# Fitting a minibinder to the helical surface of PatD

The binding site on PatD, a heterocyst frequency control protein from Cyanobacteriota, posed a problem of mixed chemistry. Aromatic and aliphatic side chains lay along its helices among glutamines, serines and charged groups. A binder for such a surface has to cover the oily parts while giving the polar ones either a partner or access to water.

The target sequence: MTQTQNQLTSQRNYIAQLLEQLTVHYQNTKLERKQIAQNFTQSEAEFTPLEEIELLTVSIRGYASQIAASGSLRNDHQAIAELQKLSVFNNHLIVQLYSEARSHYPQMQSYICMLDYLRLLVIEYLQNQQTLHLISA

The starting binder, 63 residues long: IPKYFDAESPEEFLKIYKSMPGANPKTAKEDLEALESSEKRVKDPELKKYIKIWIEGLKKYLS

The two are predicted to dock like this:
Amino acid sequence: MTQTQNQLTSQRNYIAQLLEQLTVHYQNTKLERKQIAQNFTQSEAEFTPLEEIELLTVSIRGYASQIAASGSLRNDHQAIAELQKLSVFNNHLIVQLYSEARSHYPQMQSYICMLDYLRLLVIEYLQNQQTLHLISA
Amino acid sequence: IPKYFDAESPEEFLKIYKSMPGANPKTAKEDLEALESSEKRVKDPELKKYIKIWIEGLKKYLS
């Protein structure tokens, strides 16, 4: 129990650390975002790839900030299910953008990876927390 | 931060994906279904190449 609780505390602190870095990483993409807006016009969807990145950012930031602030979520099962669907792979506009980012937009590539890594880290935290609650019951 | 999206082979993808926080069969199944749907829509050969790498890597993870 104490060893698992220490792991949860370390994960929470790391989530908080990455959350604070997220704004800096996004600012690093400023010039690339202008280029993407000019060049990435092939989307057939209602939203642009950059709009999808912003929506993903807000969603993941929301969950991460709640974990950083309070250490838990009110409905962790629903949160895990929603986070699993917020994968980069679940959004074809972002997948398409990432393919171009590998070759042309290294800051955006790094940002997308960080965002998805933070998502997975929050999932892991919530799953570990659920496991701890089951064992303790 | 590991960049499993940058993998150049299914084996490289698998190695990195296994090490990611939160990686699990449920998440991998969601990712796989999403990628298989995206593959049908993609026309760019370069993007198709990477989607196939990711799909094959996820299938190995789930096997």

Each variant made one substitution in the best design so far and was compared with it. All structures and binding effects here were computed, and none was tested by experiment.

In the starting model, the binder's N-terminal loop lay across the target from F89 to Y117, and the loop after its first helix covered target L120. Its second helix ran past target Q84 and N90, while its third sat over target V95.

## The second helix and the loops

E30->K, in the binder's second helix, left computed binding about the same and was not kept. The glutamate had only grazed target Q84 and K85. Reversing a charge near a lysine might have mattered, but the result suggested that its sign counted for little here. The variant's pose was too uncertain to say more.

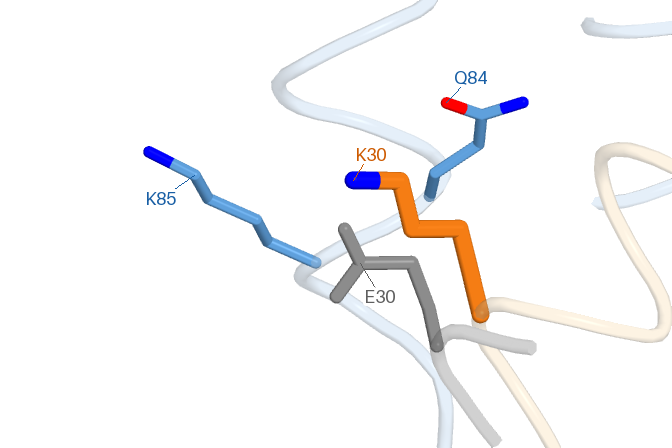
E30->K beside target Q84 and K85, with the old side chain in gray, the new one in orange and target residues in blue. The close-ups each come from a single predicted structure, whose polar contacts are dashed; the description keeps to bonds found in a majority of the models.

In the N-terminal loop, A7->Q was predicted to diminish binding. The alanine had made no lasting contact with PatD, and the variant could not be placed reliably, so the contacts did not explain the loss.

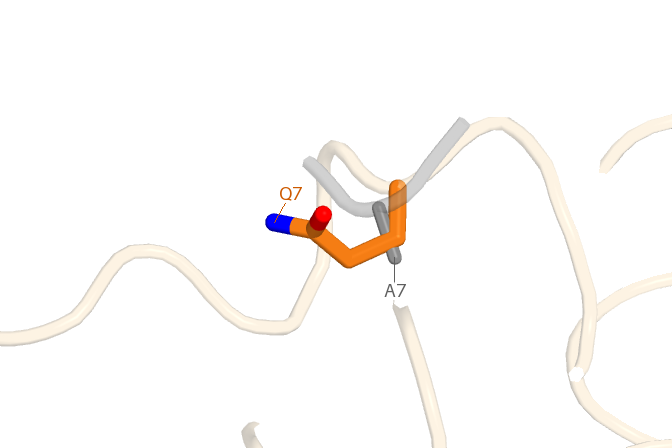
A7->Q, with no target residue near enough to be drawn.

Computed binding went down with G22->P, in the loop after the first helix. The glycine had skimmed target L120, I123, E124 and Q127. Proline forbids many backbone angles that glycine allows, so it may have distorted the loop, although no dependable model of the complex was available to confirm this.

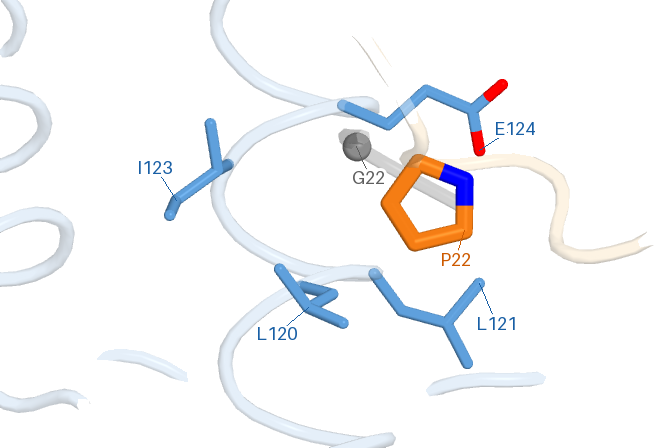
G22->P near target L120, L121, I123 and E124.

One residue earlier, P21->I was expected to reduce affinity. The proline had nestled against target Y117, L120, L121 and E124, a largely hydrophobic patch. Isoleucine is hydrophobic too, yet this variant had no clear pose. The compact ring, or its hold on the backbone, probably mattered beyond simple oiliness.

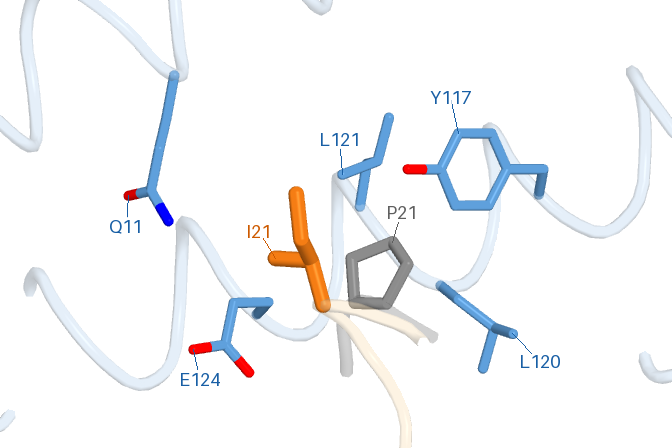
P21->I with target Q11, Y117, L120, L121 and E124.

In the same loop, A23->V was predicted to boost binding, and this variant became the best design so far. Neither residue touched the target steadily, and the interface shifted elsewhere. Binder S38 settled against target H92, binder F5 left target C113, and binder R41 and Y50 lost their hydrogen bonds to target H92 and R102, respectively. Valine may have stiffened the loop, but the contacts offered no clear explanation.

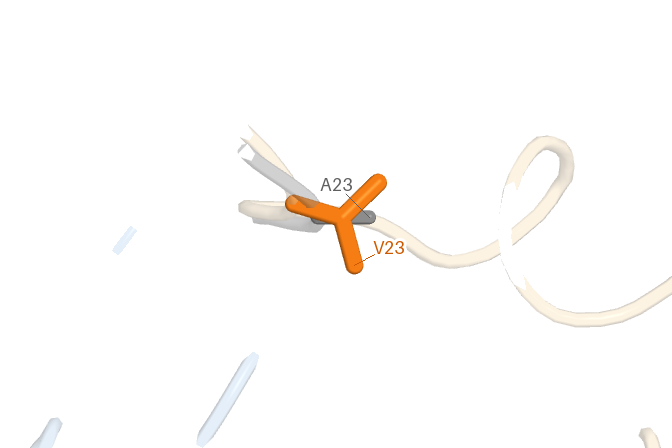
A23->V, which has no target residue close enough to show.

## Around the target's Y117

With V23 carried forward, the binder substitution M20->I sent computed binding sharply down. This loop methionine had lain against target Y117 and L120. Isoleucine is shorter and branches next to the backbone, so it perhaps could not follow the same path across that surface. Where it would actually sit remained unresolved.

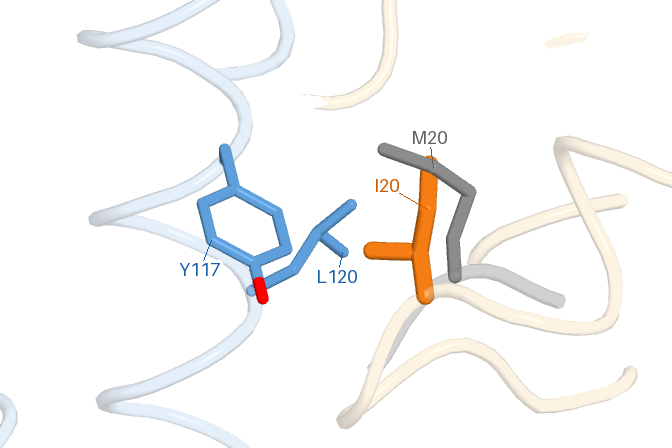
M20->I next to target Y117 and L120.

The opposite exchange at the binder's N-terminus, I1->M, was expected to reduce affinity greatly. In the best design so far, the isoleucine rested on target C113, M114 and Y117. The variant yielded no trustworthy pose, but a plausible reading was that a flexible, unbranched chain filled this spot less well. Similar hydrophobicity did not make the two residues interchangeable at either position.

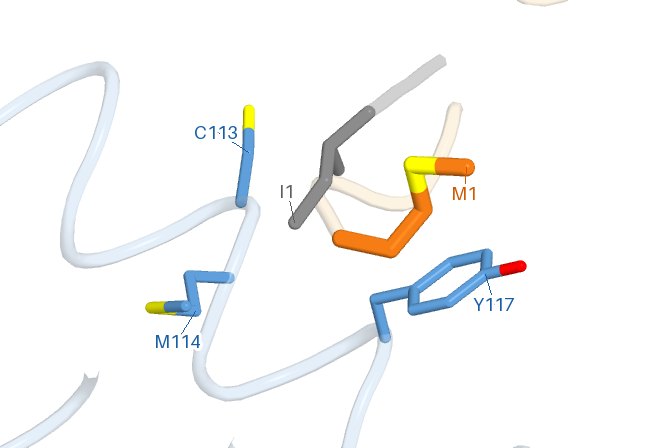
I1->M laid onto the earlier design's pose, with target C113, M114 and Y117.

Back in the loop after the first helix, P21->N was predicted to diminish binding severely, and the complex could not be modeled with confidence. Asparagine would bring a polar amide to the patch around target Y117, L120 and L121. Both replacements for this proline had given up its ring, and this one also gave up its nonpolar character, which may account for the larger drop.

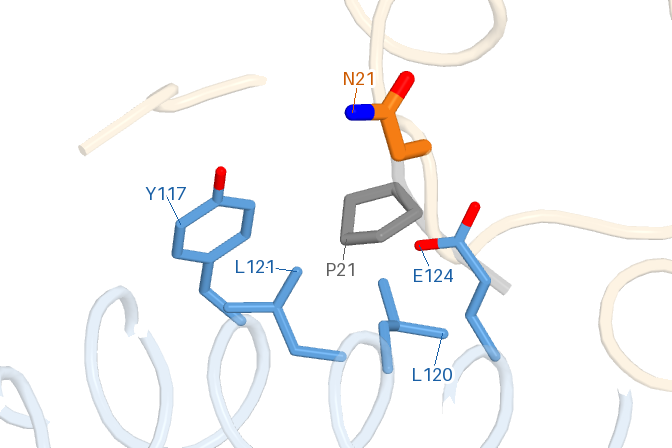
P21->N among target Y117, L120, L121 and E124.

## The surface around the target's F89 and V95

On the binder's third helix, L47->F lowered computed binding. Phenylalanine met the same target residues as leucine, namely V95, Q96 and S99, so its extra bulk reached nothing new. Binder F5 gained a backbone hydrogen bond to target R102, but binder N24 lost its hydrogen bond to target Q127, and binder E30 drew away from target Q84 and K85. The larger ring may have nudged the whole binder into a poorer position.

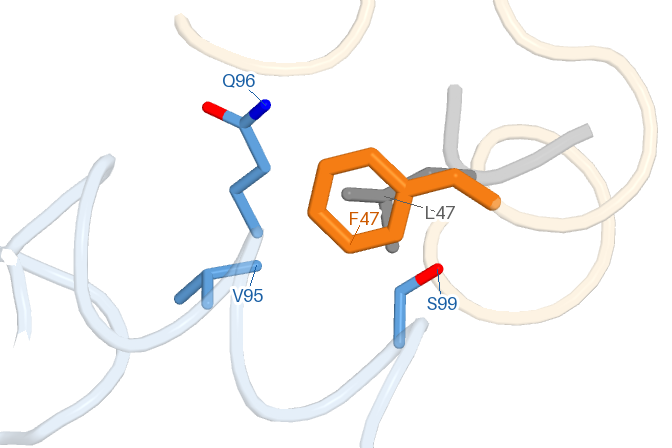
L47->F against target V95, Q96 and S99.

For Y4->H, in the N-terminal loop, the prediction was a large loss of affinity. Tyrosine had leaned on target F89 while forming a hydrogen bond with target D116. The smaller histidine probably could not do both jobs at once, though the variant's placement was too doubtful to check.

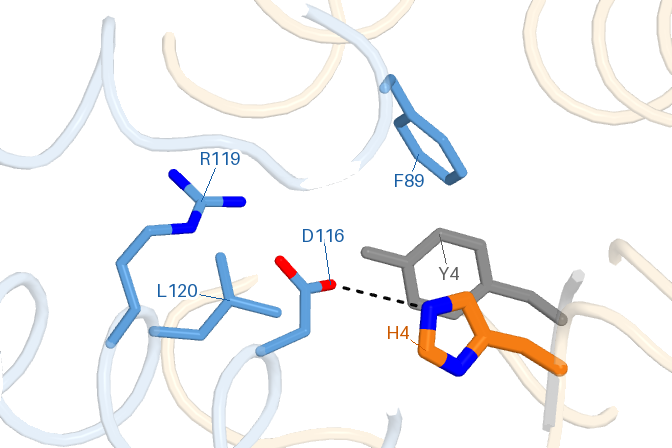
Y4->H with target F89, D116, R119 and L120.

A34->I, on the second helix, was predicted to diminish binding. The alanine's methyl group had fitted against target F89 and N90. No reliable pose emerged for isoleucine, but crowding seemed a likely cause: where a methyl already reaches the target, there may be little room for more.

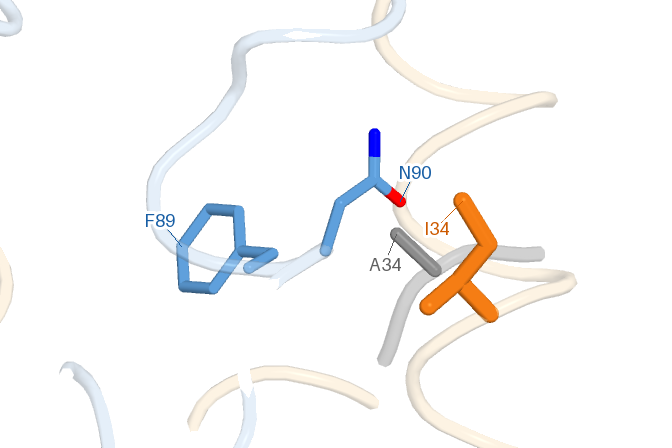
A34->I facing target F89 and N90.

A turn earlier on that helix, E30->L drove computed binding far up, making this variant the best design so far. The glutamate had by then been resting against target Q84 and K85, whereas leucine touched only Q84. Binder F5 regained target C113, and binder V23 now reached target L120. In exchange, binder N24 lost its hydrogen bond to target Q127, and target F89 lost both its contact with binder A34 and its backbone hydrogen bond with binder S38.

Since lysine at this position had changed little, removing the negative charge was unlikely to be the whole story. A nonpolar side chain may simply have lain more comfortably along the glutamine, without the cost of stripping water from a charged group.

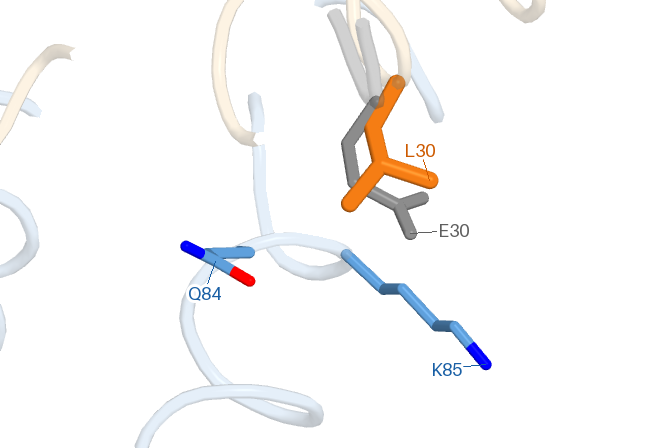
E30->L alongside target Q84 and K85.

Made in the binder carrying V23 and L30, W54->I was expected to reduce affinity substantially. This third-helix tryptophan had spanned target F89 and V95, while isoleucine reached only F89. Binder I51 picked up contact with target V95, but binder F13 lost its hold on target F89. The broad indole ring appeared to organize a hydrophobic cluster that the smaller side chain could not maintain.

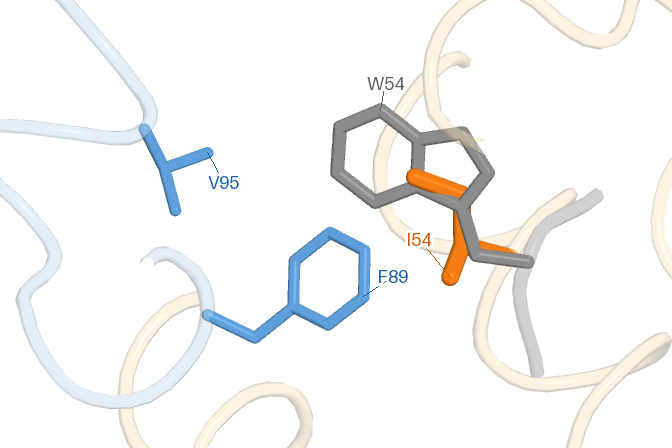
W54->I with target F89 and V95.

## The N-terminal loop and the third helix

Computed binding fell steeply with K3->L in the N-terminal loop. Lysine and leucine both lay against target C113, and no other contact changed, so the contacts left this result unexplained. The lysine's charge or its ease in water may have been useful.

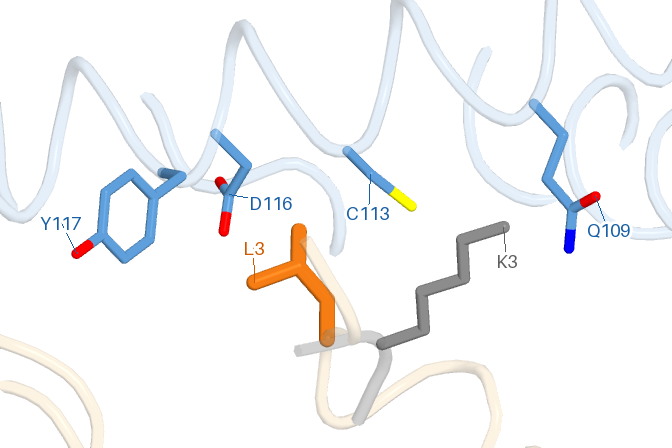
K3->L near target Q109, C113, D116 and Y117.

The third-helix substitution L47->T was expected to enhance affinity, and it joined V23 and L30 in the best design so far. Leucine had at that stage touched target V95 and Q96. Threonine kept those contacts, added target S99 and formed a hydrogen bond to it. On the second helix, binder A34 returned to target F89, while binder S38 bonded to the F89 backbone and met target H92.

Taken with the loss for phenylalanine, this suggested that the partly polar spot suited a small side chain with a hydroxyl, which may also have let the neighboring helix sit closer.

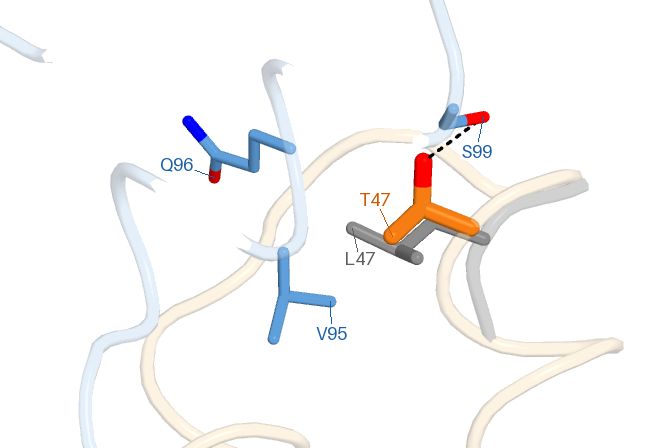
L47->T beside target V95, Q96 and S99.

Further along the third helix, Y50->F made no appreciable difference to predicted binding, so the tyrosine stayed. Either ring lay against target R102, and binder V42 gained a contact with target H92. The tyrosine's hydroxyl had no hydrogen bond to the target in this design, which was probably why it could be spared.

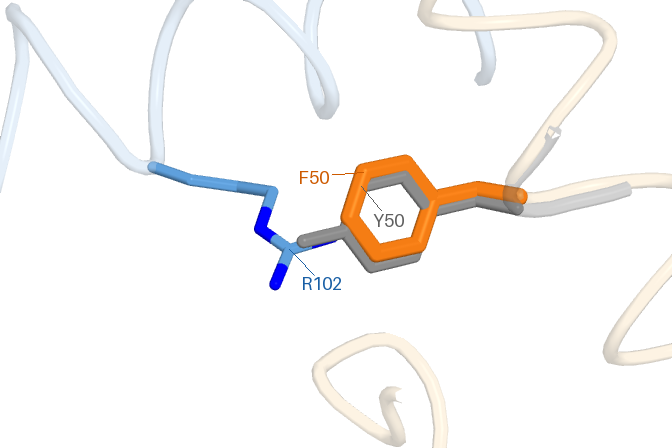
Y50->F next to target R102.

D6->I, in the N-terminal loop, was predicted to diminish binding drastically. The aspartate had rested on target Y98, formed hydrogen bonds with Y98 and Q109, and made a salt bridge with target R102. Isoleucine managed only a backbone hydrogen bond to R102. Binder F5 also lost target D116, and binder V42 moved from target Q96 to H92. The likeliest cause was the loss of a polar network that a hydrocarbon side chain cannot join.

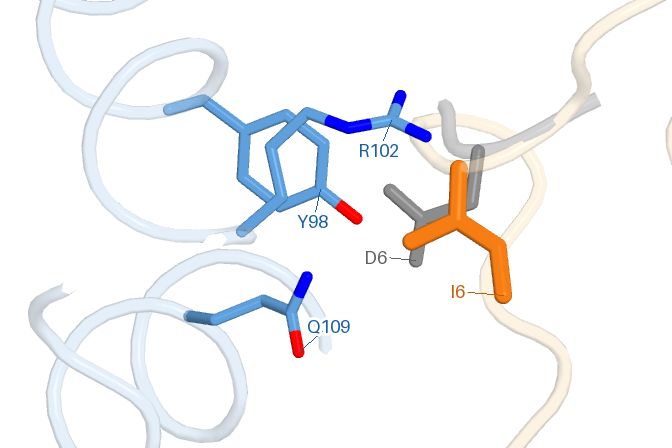
D6->I among target Y98, R102 and Q109.

With I51->G on the third helix, computed binding went down. Isoleucine had covered target V95, and glycine made no stable contact. Removing the side chain presumably left a gap, and glycine's flexibility may also have loosened the helix.

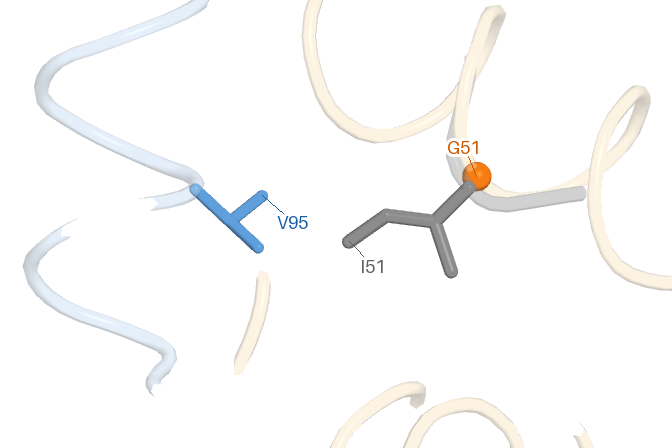
I51->G opposite target V95.

## The interface as a whole

The best design overall carried A23->V, E30->L and L47->T. Its computed binding was far above that of the starting binder, and its interface was modeled with confidence.

Its sequence: IPKYFDAESPEEFLKIYKSMPGVNPKTAKLDLEALESSEKRVKDPETKKYIKIWIEGLKKYLS

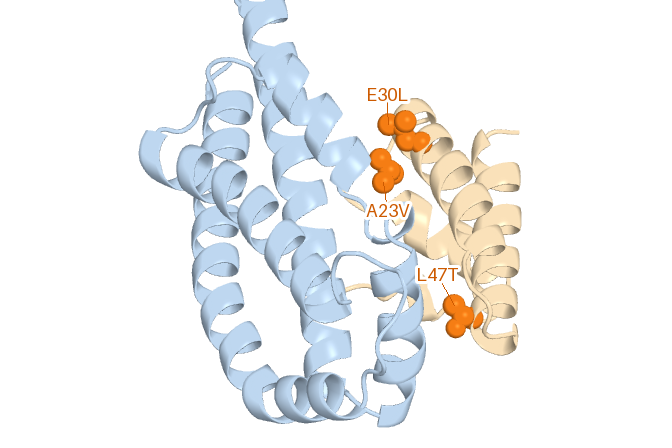
The final complex, with PatD in pale blue, the binder in pale orange and the side chains changed by A23->V, E30->L and L47->T as orange spheres.

The predictions favored closely fitted hydrophobic cover in two areas. Around target Y117 and L120, that meant a branched isoleucine at binder position 1, a long methionine at 20 and a proline at 21, followed by glycine and valine. Around target F89 and V95, it meant the large ring of binder W54, an aliphatic side chain at 51 and a small one at 34. Binder F5, F13 and L35 also lined target F89, but were never varied.

Where the target offered polar partners, the models preferred side chains that engaged them: binder Y4 for target D116, binder D6 for target Y98, Q109 and R102, and binder T47 for target S99. A polar neighbor did not always call for a polar residue, however, since leucine at binder position 30 outranked glutamate beside target Q84, while lysine brought no gain. Binder position 50 accepted either tyrosine or phenylalanine.

The predictions argued against adding bulk at binder positions 34 and 47, cutting back 51 or 54, putting proline at 22 or glutamine at 7, and trading the charges at 3 and 6 for hydrocarbon. Even exchanges between similar hydrophobic residues were predicted to be costly at positions 1 and 20, where the shape of the side chain appeared to matter as much as its chemistry.